A minibinder for a gammaproteobacterial DUF302 domain-containing protein

The starting design is a helical minibinder of 74 residues that rests its second and third helices against a DUF302 domain-containing protein from Gammaproteobacteria. All structures and binding effects described here are predicted by computation, and none has been measured.

Target sequence: MVALWAPTAVLAGDGMTIVDSRFGVAETEQRLVEAIEAKGMGVMAQVDHRANARSVDLDMPPTRVVIFGNPLGGTQLMKCVPTVAIDLPMKMLIWQDGETVRIAYNRAEYLVERHGIGDCAAPVQAKMKQALDGLAHTAAGD

Starting design: QYDEVLAIAERSKNPEVRRKGRIYYDGLMELEAELANGGDPDEYRYKARYIINAFIRLFERHGLDPTLVYALLQ

Backbone model:
């Protein structure tokens, strides 16, 4: 019998950053949207998972996804490696985790490694990292 | 011209208008600084349009006259 070592390849939260918000889910989302707009990006979609659950007679804690970005950066990354398109536009998760409201997002470094981008469009990679990190802290009240 | 739009927002009795007005104005000033430090003019124009549109929505949602904000798109 060969024991296959399943790689412990991905830990919960590996590739993501999670920060705690000082505010409720709705206010955290409002702060995030405002910060996105103030940086000259568009909000392309907002997903309300709790409302979706309720539409089929289920419930869950408040859980929101904000999908955002602009084509200036995204196009350059997709021209490097087309598979990155599955992870764009950028997005952030905001959810009620017991008494704590949390924000999670995929780190820029994770996306670069996942898709084998290397140093292609490196200035865009740096801008994406700065935007993700800065938006999360602004939304959280830091 | 941006200063005039901010002044209108800051005179509002609505604290939401004052708060968001400052946020969007600061975003435009940050873009201006990036441009002055050698940033890409096409990137500036593209991003500024998003911020100006957010300003327009703020004024319209709260019953303010957005004419001066629309002028920024010119």
């Amino acid at each position: 019998m060969v024991a296959l070592w399943a790689p412990t390849a991905v830990l919960a939260g590996d590739g993501m950053t999670i920060v705690d918000s000082r505010f409720g889910v709705a206010e955290t989302e409002q702060r995030l949207v405002e910060a996105i707009e103030a940086k000259g990006m568009g909000v392309m979609a907002q997903v309300d998972h709790r409302a979706n659950a309720r539409s089929v007679d289920l419930d869950m804690p408040p859980t929101r996804v904000v999908i955002f970005g602009n084509p200036l950066g995204g196009t350059q990354l997709m021209k490097c490696v087309p598979t990155v398109a599955i992870d764009l536009p950028m997005k952030m998760l905001i959810w009620q985790d017991g008494e704590t409201v949390r924000i999670a997002y995929n780190r820029a470094e994770y996306l670069v490694e996942r898709h084998g981008i290397g140093d292609c469009a490196a200035p865009v990679q740096a801008k994406m990292k700065q935007a993700l990190d800065g938006l999360a802290h602004t939304a959280a009240g830091d | 011209q941006y200063d005039e739009v901010l002044a209108i927002a800051e005179r509002s009795k609505n604290p939401e208008v004052r708060r968001k007005g400052r946020i969007y104005y600061d975003g435009l000033m940050e873009l201006e600084a990036e441009l002055a430090n050698g940033g890409d003019p096409d990137e500036y124009r593209y991003k500024a349009r998003y911020i100006i549109n957010a300003f327009i929505r703020l004024f319209e949602r709260h019953g303010l006259d957005p004419t001066l904000v629309y002028a920024l798109l010119q």

From binder helix 2, R19 and K20 form salt bridges with target E34, while Y24 hydrogen-bonds to target E37 and lies against A38. From helix 3, A54 touches target E37 and R57 pairs with its charge. Binder K47, Y50 and I51 gather around target G40, a loop residue whose lack of a side chain lets neighbors approach the backbone. Binder E43 and Y46 rest on target L72, and E43 also forms a salt bridge with target K127. This is the first incumbent, the best design so far, from which each new design is made and against which it is judged.

K20R+Y50Q performs about as well as the incumbent in silico and is not kept. Arginine preserves the salt bridge with target E34. Glutamine still touches target G40 but gives up the tyrosine's contacts with M41 and G42, which suggests that the ring is dispensable.

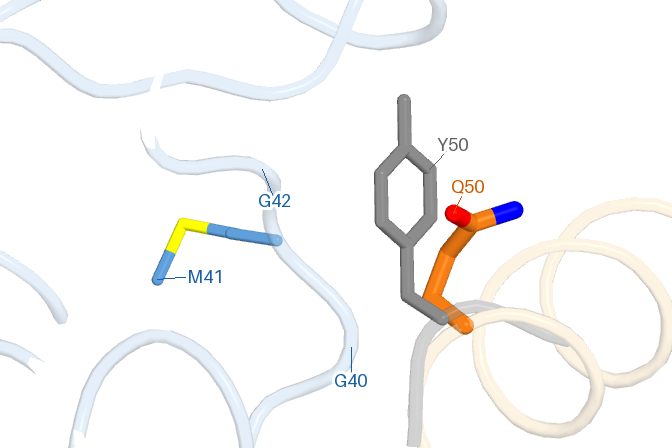
Binder Y50Q beside target G40, M41 and G42, with the old side chain gray, the new one orange and target residues blue. In every panel, a dashed line is a polar contact in that particular model; some don't hold up in repeat predictions, and the text doesn't count them.

E16N+I51W is computed to be strongly unfavorable, and no reliable binding mode emerges. E16 only grazes target Q30, whereas I51 fits against target A38 and G40. Crowding by the bulky tryptophan is the likelier cause, although the mutations are not tested separately.

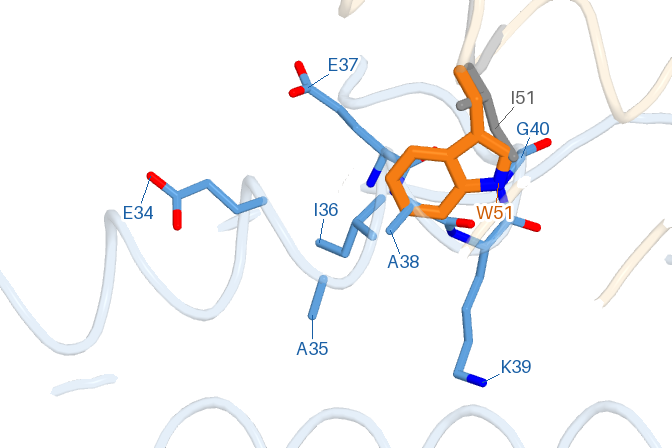
I51W laid onto the incumbent's pose, beside target residues E34 through G40.

G39E+Y50N outperforms the incumbent in silico, and both mutations carry forward. In a binder loop, E39 gains a salt bridge with target K127 where glycine had no lasting contact. N50 trades the ring's broad packing for a hydrogen bond to the backbone of target G40, a natural role for a short amide. Binder E43 switches from target K127 to a hydrogen bond with N70, and binder Y24 leaves target A38. Either mutation could supply the gain.

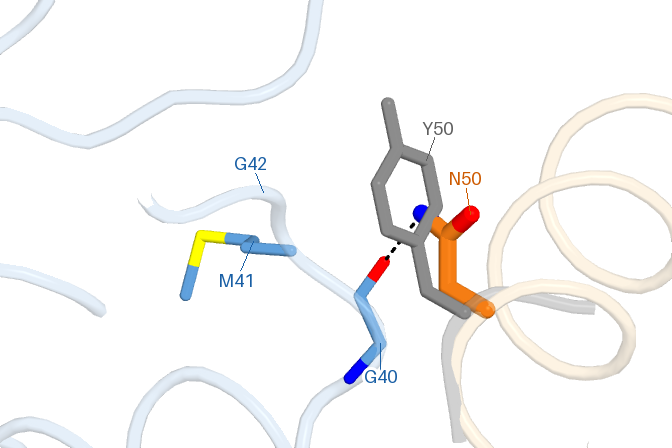
Y50N beside target G40, M41 and G42.

With K47I+I51T, the design underperforms badly in silico. I47 still touches target G40, and T51 replaces nonpolar packing with hydrogen bonds to the backbone of target E37 and G40. Binder Y24 regains target A38, but binder E43 and Y46 both lose target N70. The new hydrogen bonds apparently do not repay what is lost.

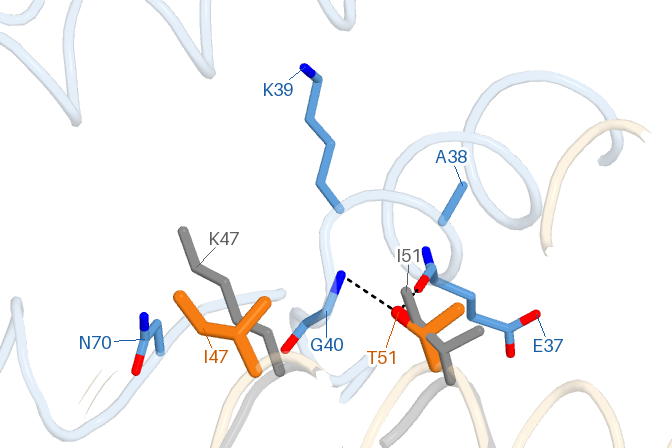
I51T and K47I near target E37, A38, G40 and N70.

E30W+I51V is computed to be roughly neutral, so the incumbent stands. Binder W30 leans on target K39 in place of a salt bridge. Valine, one carbon smaller than isoleucine, keeps target A38 but no longer packs against G40.

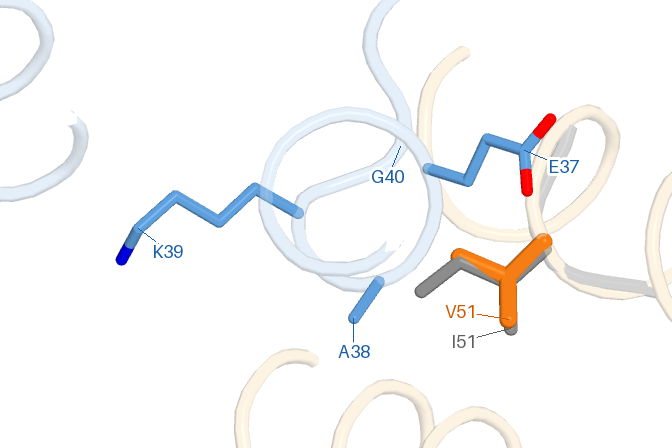
I51V beside target E37, A38, K39 and G40.

I51V+Y70L is computed to be favorable and becomes the incumbent. V51 again rests on target A38, while binder Y24 recovers target A38 and binder E43 recovers its salt bridge with target K127. Binder position 70, in helix 4, makes no lasting contact with either side chain. The contrast with the previous design hints at an indirect benefit from Y70L or a cost from E30W.

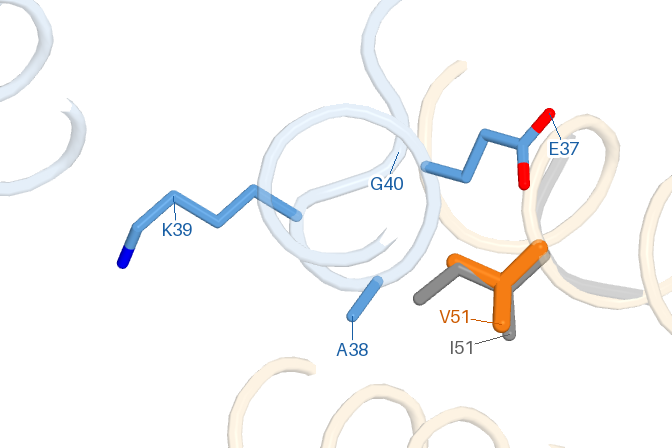
I51V facing the target segment from E37 to G40.

E43R+V51K underperforms severely in silico, leaving the binder's placement uncertain. E43 had engaged target N70 and K127, and arginine would bring a like charge toward that lysine. K51 would put another charge where valine meets the methyl group of target A38. Both are plausible liabilities.

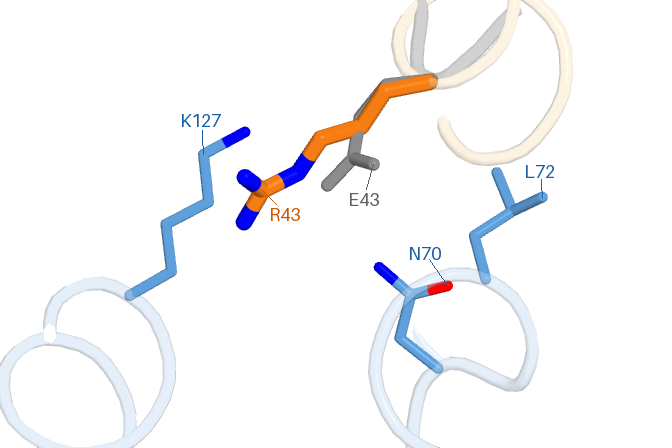
E43R laid onto the incumbent's pose, near target N70, L72 and K127.

For L31D+E43L, the computed effect is highly unfavorable. L43 touches target L72 but cannot keep the polar bonds to target N70 and K127. D31 loses a faint contact with target K39, and replacing leucine with a charge may also disturb the binder's own packing.

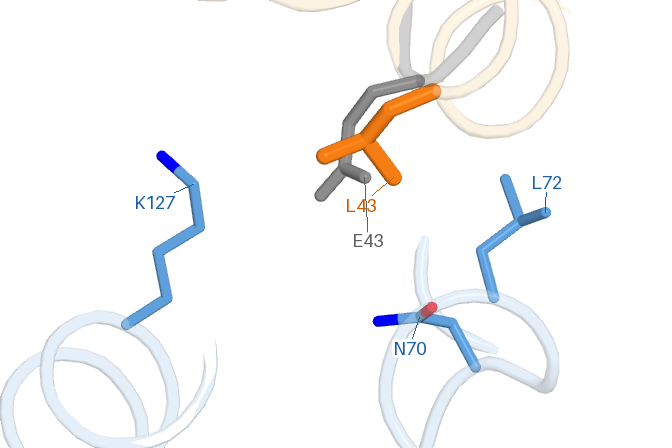
E43L near target N70, L72 and K127.

K47Q+V51L underperforms by a wide margin in silico. Q47 stays on target G40, and L51 reaches both target A38 and G40, while binder Y24 loses its hold on A38. Leucine's shape or the loss of lysine's charge may matter, but these modest contact changes do not explain so large a drop.

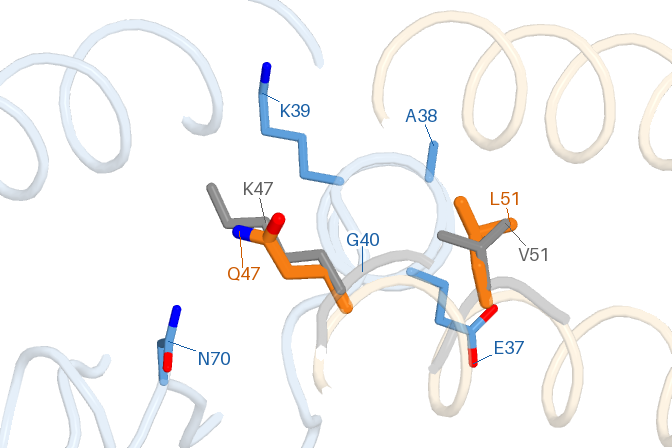
V51L and K47Q near target A38, G40 and N70.

R19P+Y24T+E30D+Y46F is computed to be very unfavorable and yields no dependable complex. The mutations remove the side chains that bond to target E34 and E37, shorten one that skims target K39, and take the hydroxyl from the ring lying on target N70, P71 and L72. Proline may also distort helix 2. No single cause can be assigned.

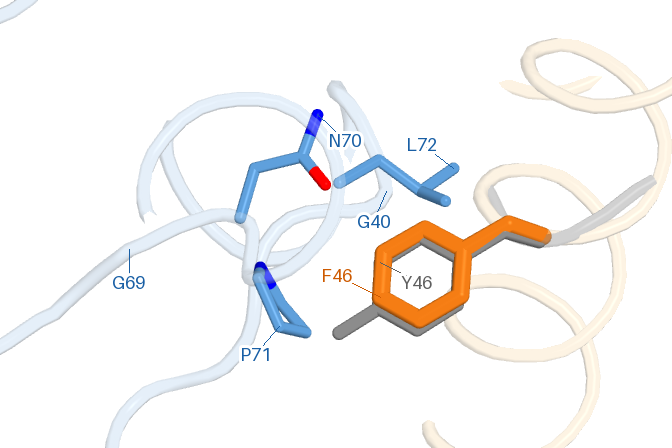
Y46F beside target N70, P71 and L72.

In silico, E16Q+R19L+E43D+K47A greatly underperforms the incumbent. Q16 gains a hydrogen bond to target Q30, but L19 loses the salt bridge with target E34. The shorter D43 holds target K127 without bonding to N70, and A47 still touches target G40. The lost polar contacts may outweigh the new one.

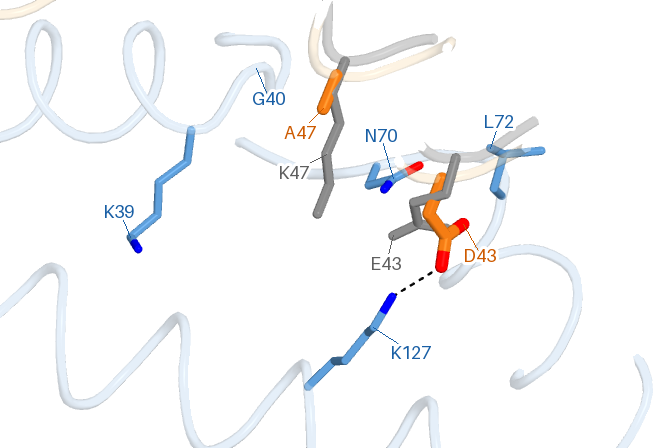
E43D and K47A near target G40, N70 and K127.

K20N+E43G is computed to be sharply unfavorable. N20 keeps contact with target E34 and adds a hydrogen bond to it. G43 loses target N70 and K127, and binder E39 lets go of K127 too. Losing both salt bridges is a plausible cause, as is the tendency of glycine to loosen a helix.

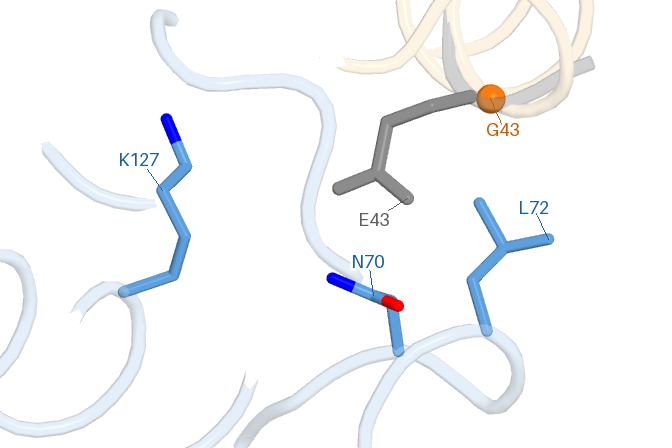
E43G near target N70, L72 and K127.

K20R+P41E+A54T+V69A outperforms the incumbent in silico, and all four mutations are kept. R20 forms a salt bridge with target E34, which K20 in the incumbent merely touches, and binder Y24 also settles against E34. T54 retains contact with target E37, while E41 and A69 make no lasting target contact. Binder Y46 and V51 ease away from target N70 and A38, respectively. The salt bridge may help, but K20R brought no gain alongside Y50Q and cannot take sole credit.

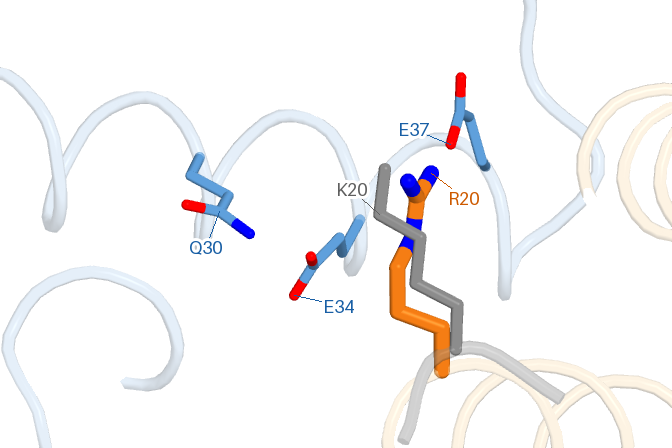
K20R near target Q30, E34 and E37.

E43V+F55I makes little computed difference and is not adopted. V43 keeps target L72 while giving up the bonds to N70 and K127. Binder position 55 stays out of the interface, and binder Y24 adds packing against target E37. Glutamate at 43 is therefore replaceable in this setting, perhaps because binder E39 still pairs with K127.

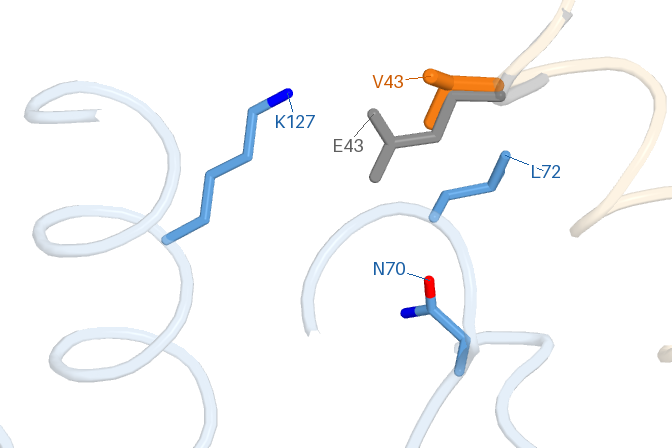
E43V near target N70, L72 and K127.

D42E+V51K+T54V+H62Y is computed to be strongly unfavorable, with no trustworthy docking arrangement. In the incumbent, D42 brushes target L72, T54 rests on target E37, and H62 has no stable partner. V51 only skims target E37 through G40, yet both designs containing V51K lose a defined pose, suggesting that a long, charged side chain fits poorly here.

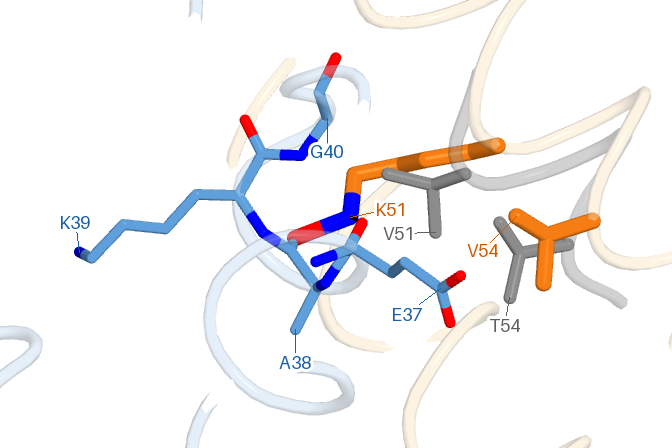
V51K and T54V beside target E37, A38, K39 and G40.

I23V+Y24I+G27S+D42S underperforms heavily in silico. I24 loses all of the tyrosine's contacts with target E34, E37 and A38, while V23 and S42 remain marginal. S27 adds a hydrogen bond to the backbone of target A38, and binder Y46 regains target N70. Loss of the tyrosine is the most visible explanation, though serine may also crowd the interface.

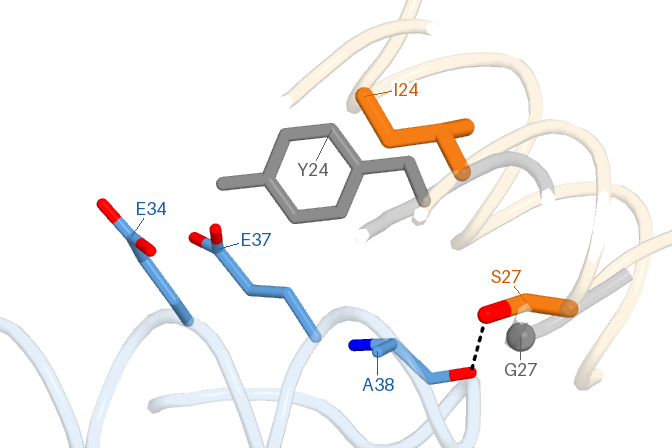
Y24I and G27S beside target E34, E37 and A38.

The computed effect of Y24N+G27Y+K47L+R57N is severely unfavorable, and the binder finds no clear position. Y24 and R57, its two polar partners for target E37, are replaced together. L47 removes a charge beside target G40, and Y27 adds a ring where glycine sat close to target A38. Any of these could contribute.

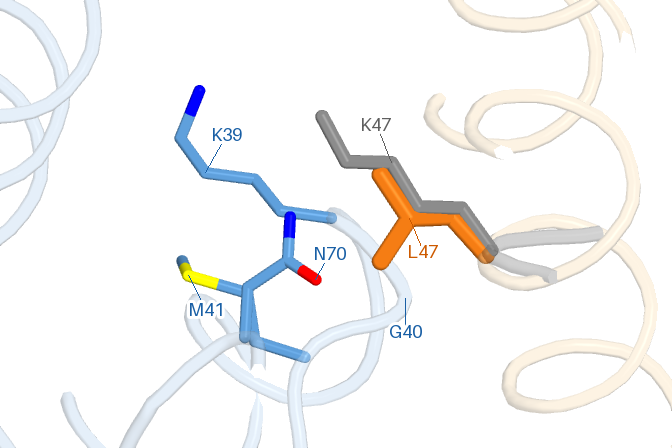
K47L laid onto the incumbent's pose, near target K39, G40, M41 and N70.

R19L+G27I underperforms drastically in silico and gives no credible bound structure. Leucine cannot keep the salt bridge with target E34, and isoleucine probably needs more room than exists opposite target A38.

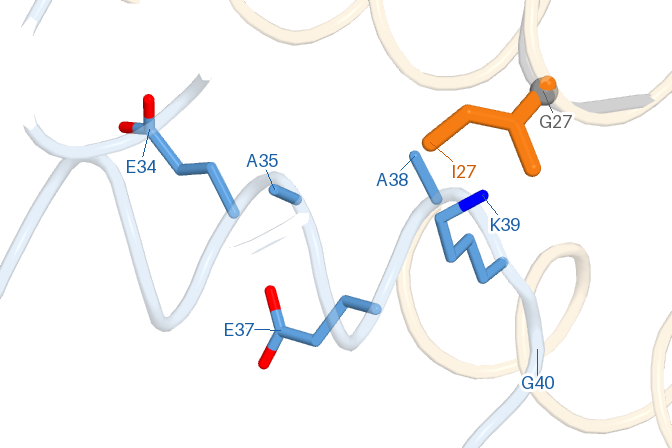
G27I laid onto the incumbent's pose, near target E34, A38 and K39.

K47N+N50H is computed to be unfavorable, though less dramatically. N47 only grazes target K39, G40 and N70, and H50 touches target G40 without the backbone hydrogen bond. Binder Y46 regains target N70, but this apparently does not offset the looser fit around G40.

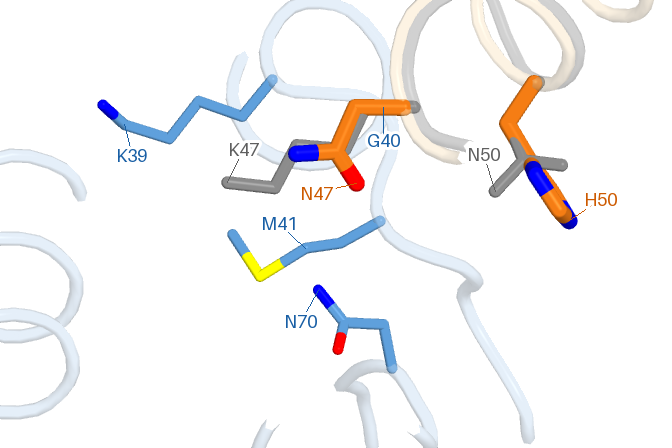
K47N and N50H near target K39, G40, M41 and N70.

The best design overall is the last incumbent, K20R+G39E+P41E+Y50N+I51V+A54T+V69A+Y70L. It far outperforms the starting design in silico, and its interface is predicted with confidence.

Final design: QYDEVLAIAERSKNPEVRRRGRIYYDGLMELEAELANGEDEDEYRYKARNVINTFIRLFERHGLDPTLALALLQ

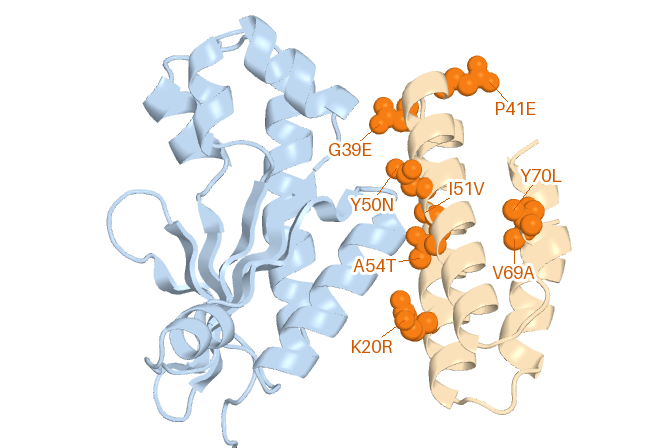
The final complex, with the target pale blue, the binder pale orange and side chains that differ from the start as orange spheres.

The predictions favor a binder that matches the charges at both ends of this site and fits closely between them. At the acidic end, they favor arginines at binder positions 19 and 20 for target E34, with binder Y24 and R57 bonding to target E37 and a small residue at 54 beside it. At the other end, binder E39 and E43 meet target K127, and binder Y46 covers target P71 and L72. Valine at 43 is tolerated in one setting. In the middle, the preferred binder residues are K47 against target G40, N50 bonding to its backbone, and valine or isoleucine at 51.

The predictions disfavor designs that replace binder R19, Y24 or K47, enlarge G27, put arginine or glycine at 43, or put tryptophan, lysine, threonine or leucine at 51. Because every design changes several residues at once, each of these preferences is an inference from combinations.